# Design review: a minibinder against a Brevundimonas host attachment protein

The target is a host attachment protein from Brevundimonas, possibly a single domain of it.

Target sequence: MPRKHRALFVLADGGRARFVERDPETRAFRTVREIDGAGSLAEVREERRRNPAVRSVQSATGASHTTGVEDPYRQAKAEFATGVAEAAVQALRSRGDHALILVAPARILGVLKDAIGATAPIADTLDRDLTKAPDIELERWLAPLERALNPVVPRP

Starting design: MSAMEALHAELEEYIEYLQENGGTHREYRAFFNVKLFEFRELIKENGASPKQERLYRILARLVEVVDPDDDRTDLDALIDEFLDVLRSQ

Here is the predicted structure of the unmutated complex.
């Protein structure tokens, strides 16, 4: 008899994440954990203010550069996403029959997939930022992914 | 039955179900991703026969080529090859 797998949904962007699962009692999707990276991003902005060399370089290039923020800010988002991946793998260890479904913008999906690697089953991904969607709105996005993970199996 | 025998049975049963019912690429991809992970874990625990190594390589290829948003070209040929190997011996 093929085993059924339950989904642990990881909804993420560069600054926040939510772990979502279907509530067995209400049958609705429910956020079971939230992770906030806003503090880490605020620290990156504060560090740039305190480091005149970084500010100086941006001032000197002034006219057309768009990249002065990208290294440390992008690094902070990647570090956040790596931490989310670690938390997701840990959450799966307490859940024997679960697989991950990752829902995030493409860049964040790449970081999550790289950080998880082969340490947990990633059944599916969706390129969309759902971190701000209230639980009630999640059904239309997540139910098709859940259903694909467990199609109806005919009895032998 | 052993865990590997159970995995082989699941693979055959679900693939046949999806073929008979016109399974979507997303359904195939989700199934293949989960089973690739399980297959790898069993190989790590028990080693792999040459047949099991071949099945693993085809399954990994299936995960790579399935695109839920694109044409199903060549998916049928890889699935047929996988089933042929699975049913051999």
């Amino acid at each position: 008899m093929p085993r059924k797998h339950r989904a642990l949904f990881v909804l993420a962007d560069g600054g926040r994440a939510r772990f979502v699962e279907r509530d067995p009692e209400t049958r609705a999707f429910r956020t079971v954990r939230e992770i906030d990276g806003a503090g880490s991003l605020a620290e990156v902005r504060e560090e740039r203010r305190r480091n005149p060399a970084v500010r100086s370089v941006q001032s000197a290039t002034g006219a057309s550069h768009t990249t002065g923020v990208e290294d440390p800010y992008r690094q902070a988002k990647a570090e956040f996403a790596t931490g989310v991946a670690e938390a997701a793998v840990q959450a799966l260890r307490s859940r024997g029959d679960h697989a991950l479904i990752l829902v995030a913008p493409a860049r964040i999906l790449g970081v999550l997939k790289d950080a998880i690697g082969a340490t947990a089953p990633i059944a599916d991904t969706l390129d969309r930022d759902l971190t701000k969607a209230p639980d009630i709105e999640l059904e239309r996005w997540l139910a098709p992914l859940e259903r694909a993970l467990n199609p109806v199996v005919p009895r032998p | 039955m052993s865990a590997m025998e159970a995995l082989h049975a699941e693979l055959e049963e679900y693939i046949e179900y999806l073929q008979e019912n016109g399974g979507t690429h997303r359904e195939y991809r989700a199934f293949f991703n989960v089973k690739l992970f399980e297959f790898r874990e069993l190989i790590k625990e028990n080693g792999a026969s040459p047949k099991q190594e071949r099945l693993y390589r085809i399954l990994a290829r299936l995960v790579e080529v399935v695109d839920p948003d694109d044409d199903r070209t060549d998916l049928d040929a890889l699935i047929d090859e996988f089933l042929d190997v699975l049913r051999s011996q």

No experimental measurement enters here: every structure and every effect on binding is a computed prediction.

The 89-residue binder meets the target with two helices. Helix 1 lies against the target's terminal loops, with E10, E13 and Y14 at target P2, and Y14, Y17 and L18 along target P151 to P154. Helix 2 runs from target D124, A148 and L149 to the loop spanning A118 to A123, and its E38 reaches target R3 and H5.

Each design is built from and compared with the reference, the best design so far. Swaps are always in the binder.

## Helix 2 and the target's strand edge

The first design combines E13F in helix 1 with R26Y in helix 2, and predicted affinity falls. R26 forms a salt bridge with target D124, hydrogen-bonds to the T125 backbone and lies against L145 and A148. The uncharged tyrosine only grazes D124 and A148. F13 loses the contact with target P2, as do binder E10 and Y14. The lost salt bridge is a plausible cost, but either swap could contribute.

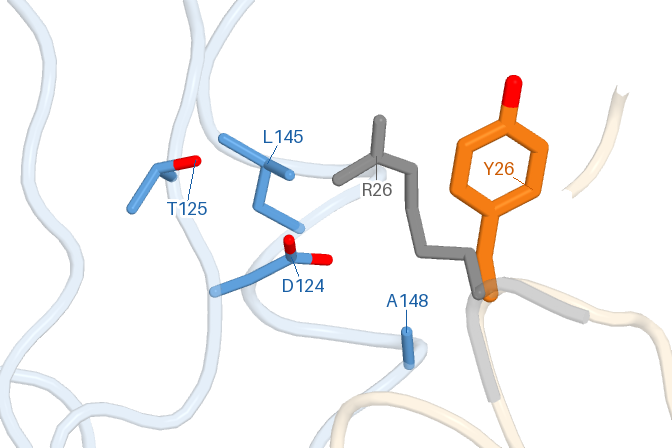
R26Y beside target D124, T125, L145 and A148, with the old side chain gray, the new one orange and target residues blue. Each close-up shows one of several predicted models, with close polar atoms joined by dashes; the text follows the consensus of the predictions, so the two can differ.

With R26N and V34Q, both in helix 2, predicted binding is far weaker. The complex cannot be placed reliably, so the new contacts are unknown. Asparagine lacks the reach and charge that suit target D124, while glutamine puts a polar group where valine meets target H5 and A123. Either could be responsible.

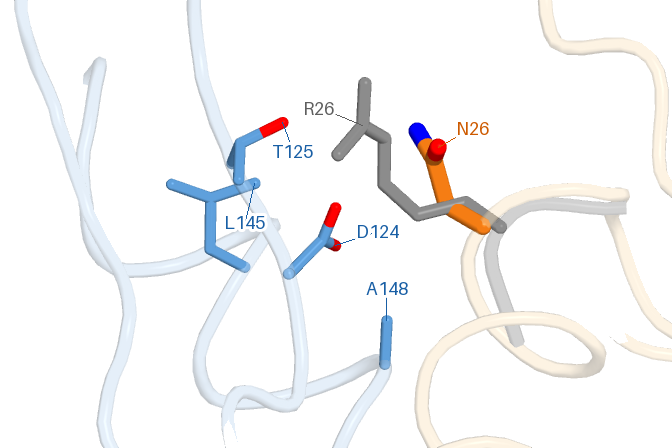
R26N, laid onto the reference's pose, with target D124, T125, L145 and A148.

Pairing E27D with R29Y, again in helix 2, scores far below the reference. E27 rests against target A148 and P151, whereas the shorter aspartate forms a salt bridge with target R147. Y29 lies against target D124, where R29 only skims A123. Binder E10 and E13 also lose their contacts with target P2. The new salt bridge evidently does not make up for the other changes.

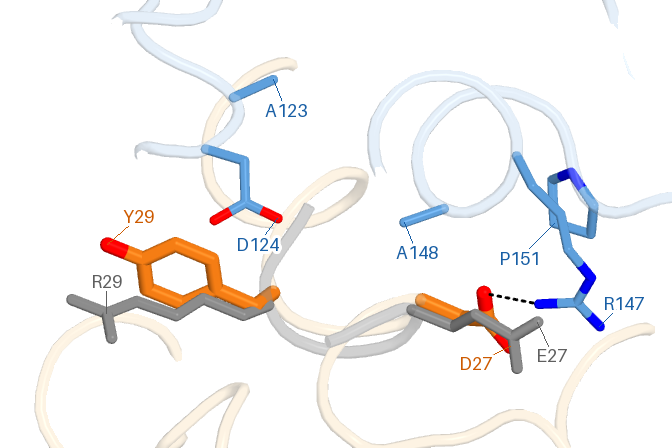
E27D and R29Y with target A123, D124, R147, A148 and P151.

## The middle of helix 2 and its surroundings

Q52D, in helix 3, leaves predicted affinity about the same. Neither side chain keeps a contact with the target, which probably explains why the added charge matters little.

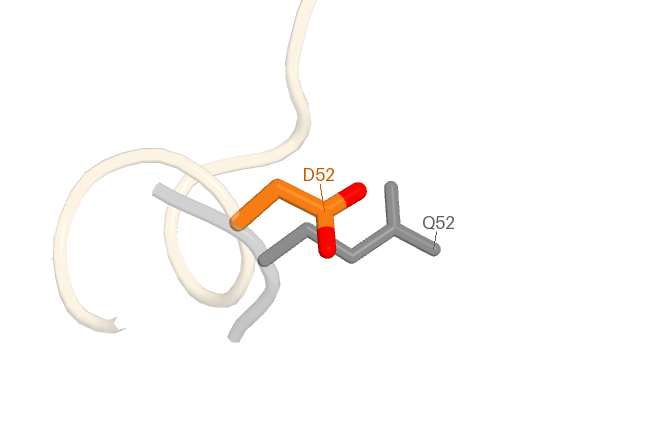
Q52D, with no target residue near enough to draw.

A30F, in helix 2, is predicted to destabilize the complex greatly. Alanine's methyl group sits against target L149, and with phenylalanine no dependable binding pose emerges. The likely reason is that the helix approaches too closely here to admit a ring.

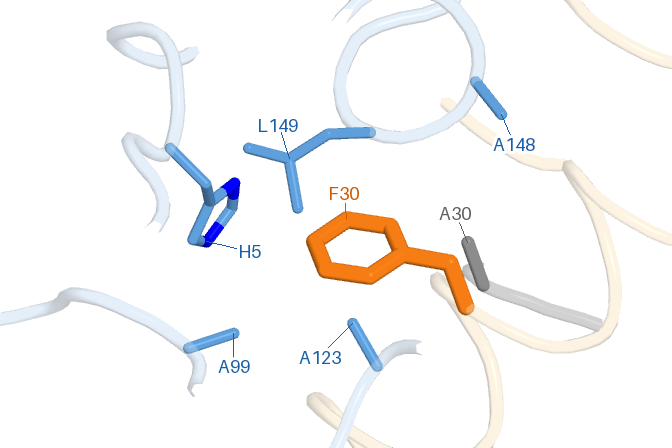
A30F among target H5, A99, A123, A148 and L149.

Shortening two acids, E10D in helix 1 and E38D in helix 2, makes predicted binding weaker. Both glutamates form salt bridges with target R3. E10 also touches target P2 and hydrogen-bonds to the R3 backbone, while E38 hydrogen-bonds to target H5. The aspartates merely brush R3 and H5, respectively. Since charge is unchanged, reach appears to matter, though the two swaps cannot be separated.

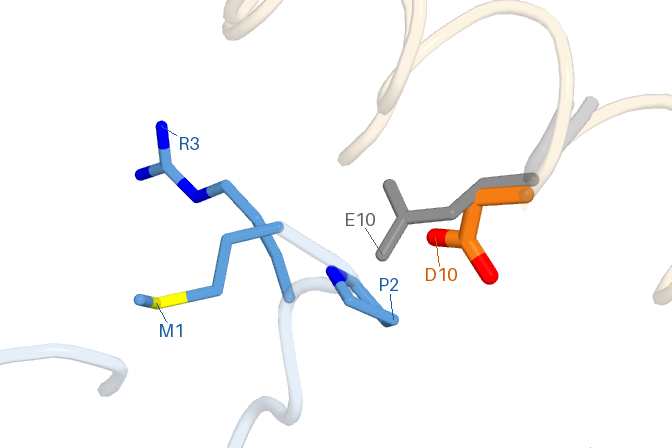
E10D beside target M1, P2 and R3.

D76Y, in helix 4, raises predicted affinity. Neither residue has a lasting contact with the target. Binder R26 loses some packing against target D124 and A148 but keeps its salt bridge. The contacts do not explain the gain. This design becomes the reference, and Y76 is carried forward.

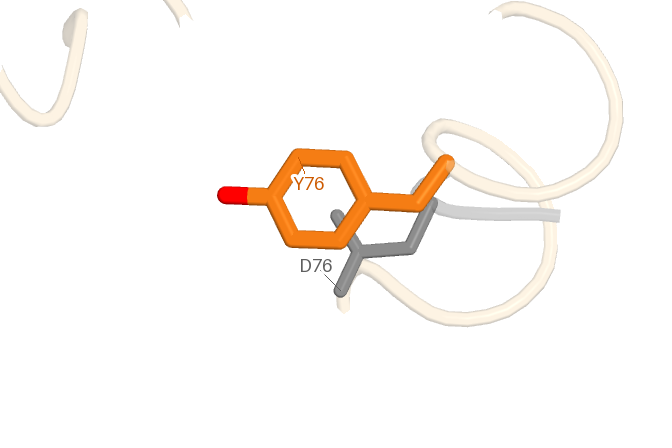
D76Y, with no target residue within drawing range.

## The terminal loops and the flanks of helix 2

The design with Y14N in helix 1 and F37M in helix 2 scores far below the new reference, and its placement on the target is uncertain. Y14 covers target P2 and V153, and F37 lies across target T119, A120 and P121. Asparagine is a polar substitute at a nonpolar patch, and methionine trades a flat ring for a flexible chain. Either change might loosen the fit.

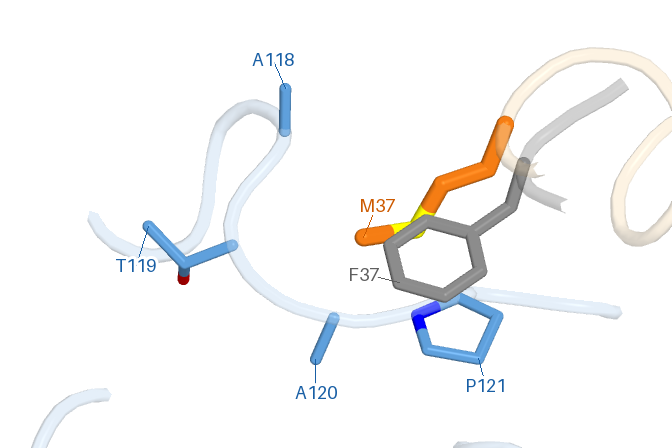
F37M with target A118, T119, A120 and P121.

When E27D is made alone, predicted affinity falls sharply. Aspartate gives up the packing against target A148 and P151, keeping only faint contact with R147 and A148. Binder E13 and Y14 also lose target V153. The glutamate's extra methylene seems to help seat the binder, and its removal could by itself account for the earlier result with R29Y.

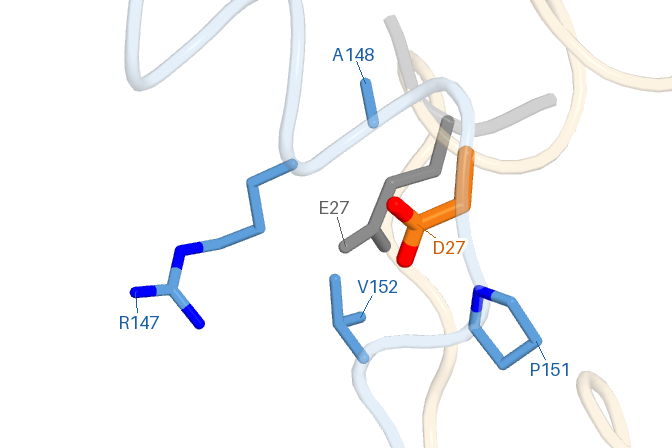
E27D with target R147, A148, P151 and V152.

L18F, in helix 1, makes no real difference to predicted binding. Leucine and phenylalanine both lie against target P151, suggesting that either nonpolar shape can serve at this spot.

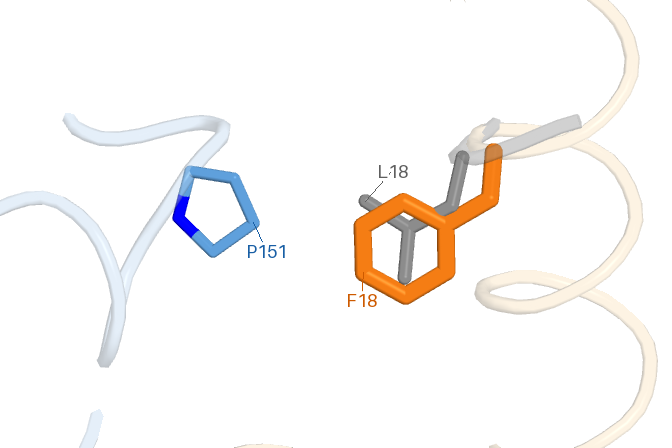
L18F next to target P151.

Together, Y14W and R26Y are predicted to destabilize the complex severely. Tryptophan keeps target P2 but exchanges V153 for P151 and V152. Y26 again makes only glancing contact with target D124 and A148, losing the salt bridge and the T125 hydrogen bond. R26Y is common to two weaker designs, which casts suspicion on it, although the bulkier ring at 14 may also disturb the fit.

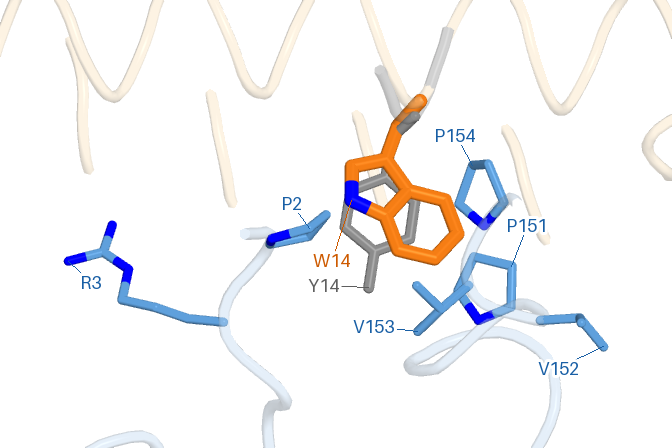
Y14W with target P2, R3 and P151 to P154.

E13F on its own scores level with the reference. Its ring touches target M1 and P2 in place of the glutamate's P2 and V153, apparently an even exchange. This points toward R26Y as the main cost in the first design, though that one lacked Y76.

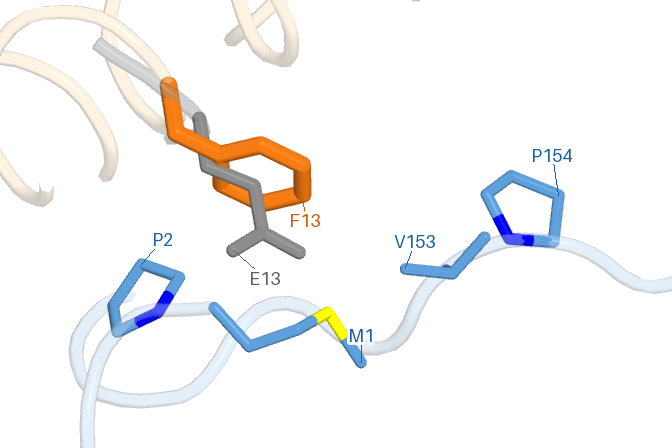
E13F beside target M1, P2, V153 and P154.

With A30G, predicted binding is much weaker. In this reference the alanine contacts target A123 and L149, while glycine hardly reaches A123 and loses L149. Glycine also tends to make helices less stable. Taken with A30F, this suggests a space closely matched to a methyl group.

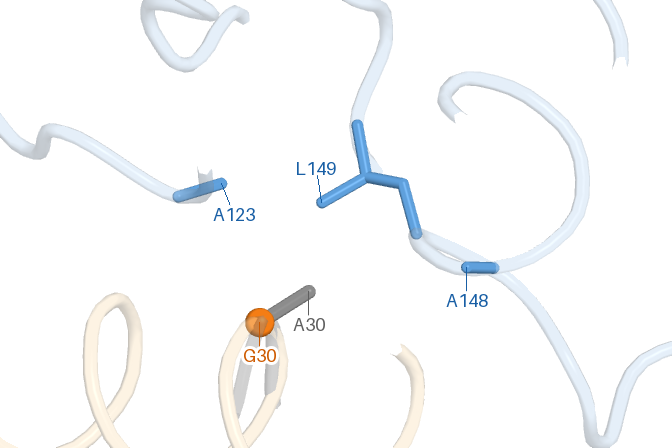
A30G with target A123, A148 and L149.

E13A leaves predicted affinity essentially unchanged. Alanine gives up the contacts with target P2 and V153. Binder Y14 also loses P2, and Y17 loses its hydrogen bond to the target V152 backbone. The contacts do not show why these losses are tolerated, but the acid at 13 looks dispensable.

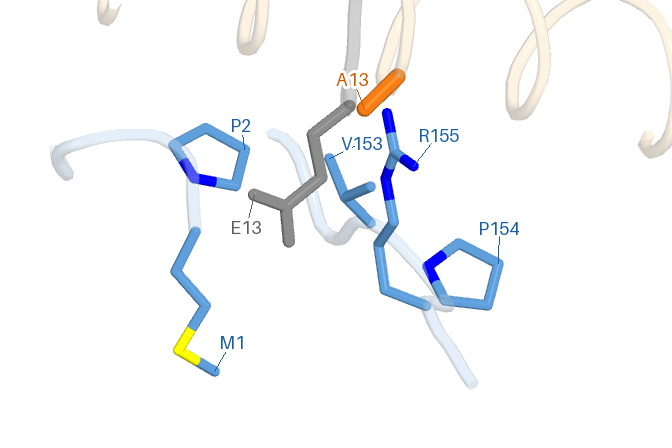
E13A with target M1, P2, V153, P154 and R155.

For E27W with V34W, predicted affinity drops steeply. No trustworthy arrangement of the complex is found. E27 fits against target A148 and P151, and V34 against target H5 and A123. Tryptophan may be too bulky at one or both of these helix 2 sites.

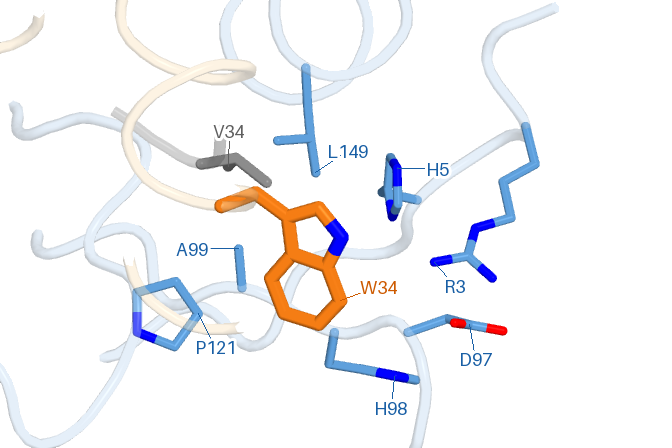
V34W among target R3, H5, D97, H98, A99, P121 and L149.

## Along the binding faces of helices 1 and 2

The neighboring swaps E13L and Y14V are predicted to stabilize the complex. Leucine retains target P2 and V153 and extends to P156, while the smaller valine keeps tyrosine's contacts with P2 and V153. Aliphatic side chains plausibly suit this patch of prolines and valine, which offers little to a charge or hydroxyl. Neither swap is tested alone, so the gain belongs to the pair. Both join Y76 in the new reference.

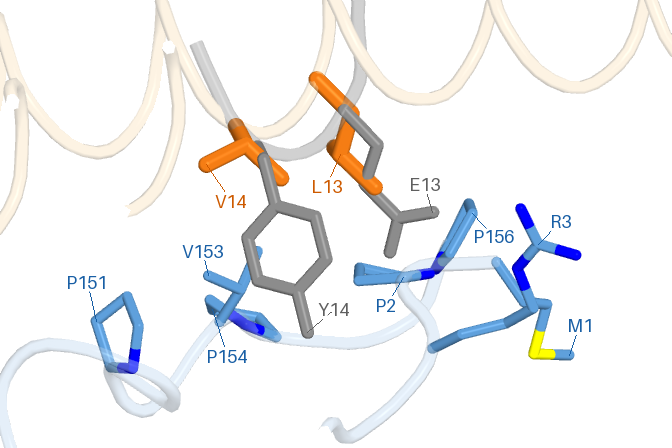
E13L and Y14V with target M1, P2, R3, P151, V153, P154 and P156.

N33F with F37I, in helix 2, scores far below that reference. The modelled pose is too uncertain to read. Phenylalanine cannot make the side-chain hydrogen bond that N33 offers the target A123 backbone, and branched isoleucine may cover target T119 to P121 less well than a ring. Their separate effects are unknown.

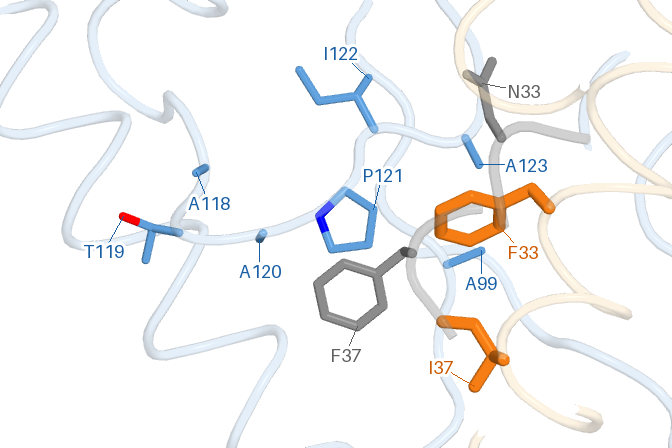
N33F and F37I with target A99 and A118 to A123.

After E16A, in helix 1, predicted binding is about as strong as before. Neither residue steadily engages the target, consistent with a position outside the binding face. The swap is not kept.

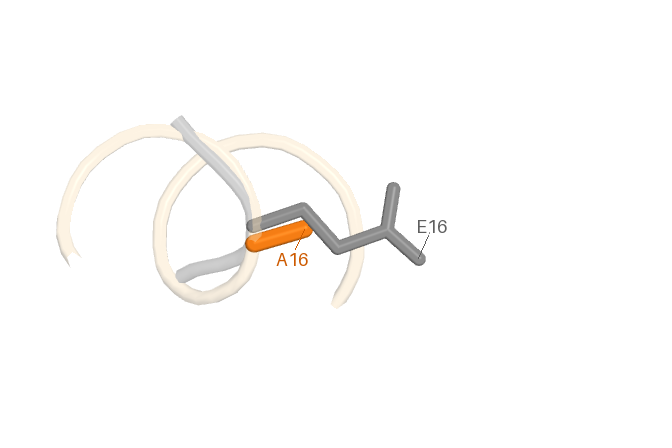
E16A, with no target residue close enough to show.

## The resulting complex

The best design carries E13L, Y14V and D76Y. It scores above the starting design, and its interface is predicted with confidence.

Final design: MSAMEALHAELELVIEYLQENGGTHREYRAFFNVKLFEFRELIKENGASPKQERLYRILARLVEVVDPDDDRTDLYALIDEFLDVLRSQ

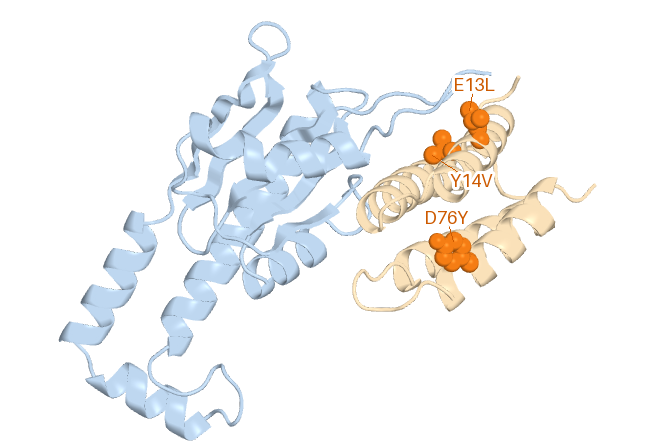
The whole final complex, with the target pale blue, the binder pale orange and side chains that differ from the start as orange spheres.

## What this target wants from a binder

On helix 1, the predictions favor nonpolar cover for the target's terminal loops: L13 and V14 together over target P2 and V153, and leucine or phenylalanine at 18 against target P151. Y17, never swapped, lies along target V152 to P154 and hydrogen-bonds to the V152 backbone.

On helix 2, the clearest predicted needs are alanine at 30, facing target A123 and L149, and the full length of glutamate at 27, against target A148 and P151. Avoid glycine or phenylalanine at 30 and aspartate at 27.

Evidence from paired swaps is less direct. It favors keeping R26 for target D124 and T125, N33 for the A123 backbone, compact V34 for H5 and A123, aromatic F37 for T119 to P121, and E10 and E38 for R3 and H5. Be wary of shortening these polar side chains, adding bulk to the face of helix 2, or placing asparagine or tryptophan at 14. Away from the interface, binder positions 16 and 52 tolerate the swaps tried, and the predictions favor Y76 for reasons the contacts do not reveal.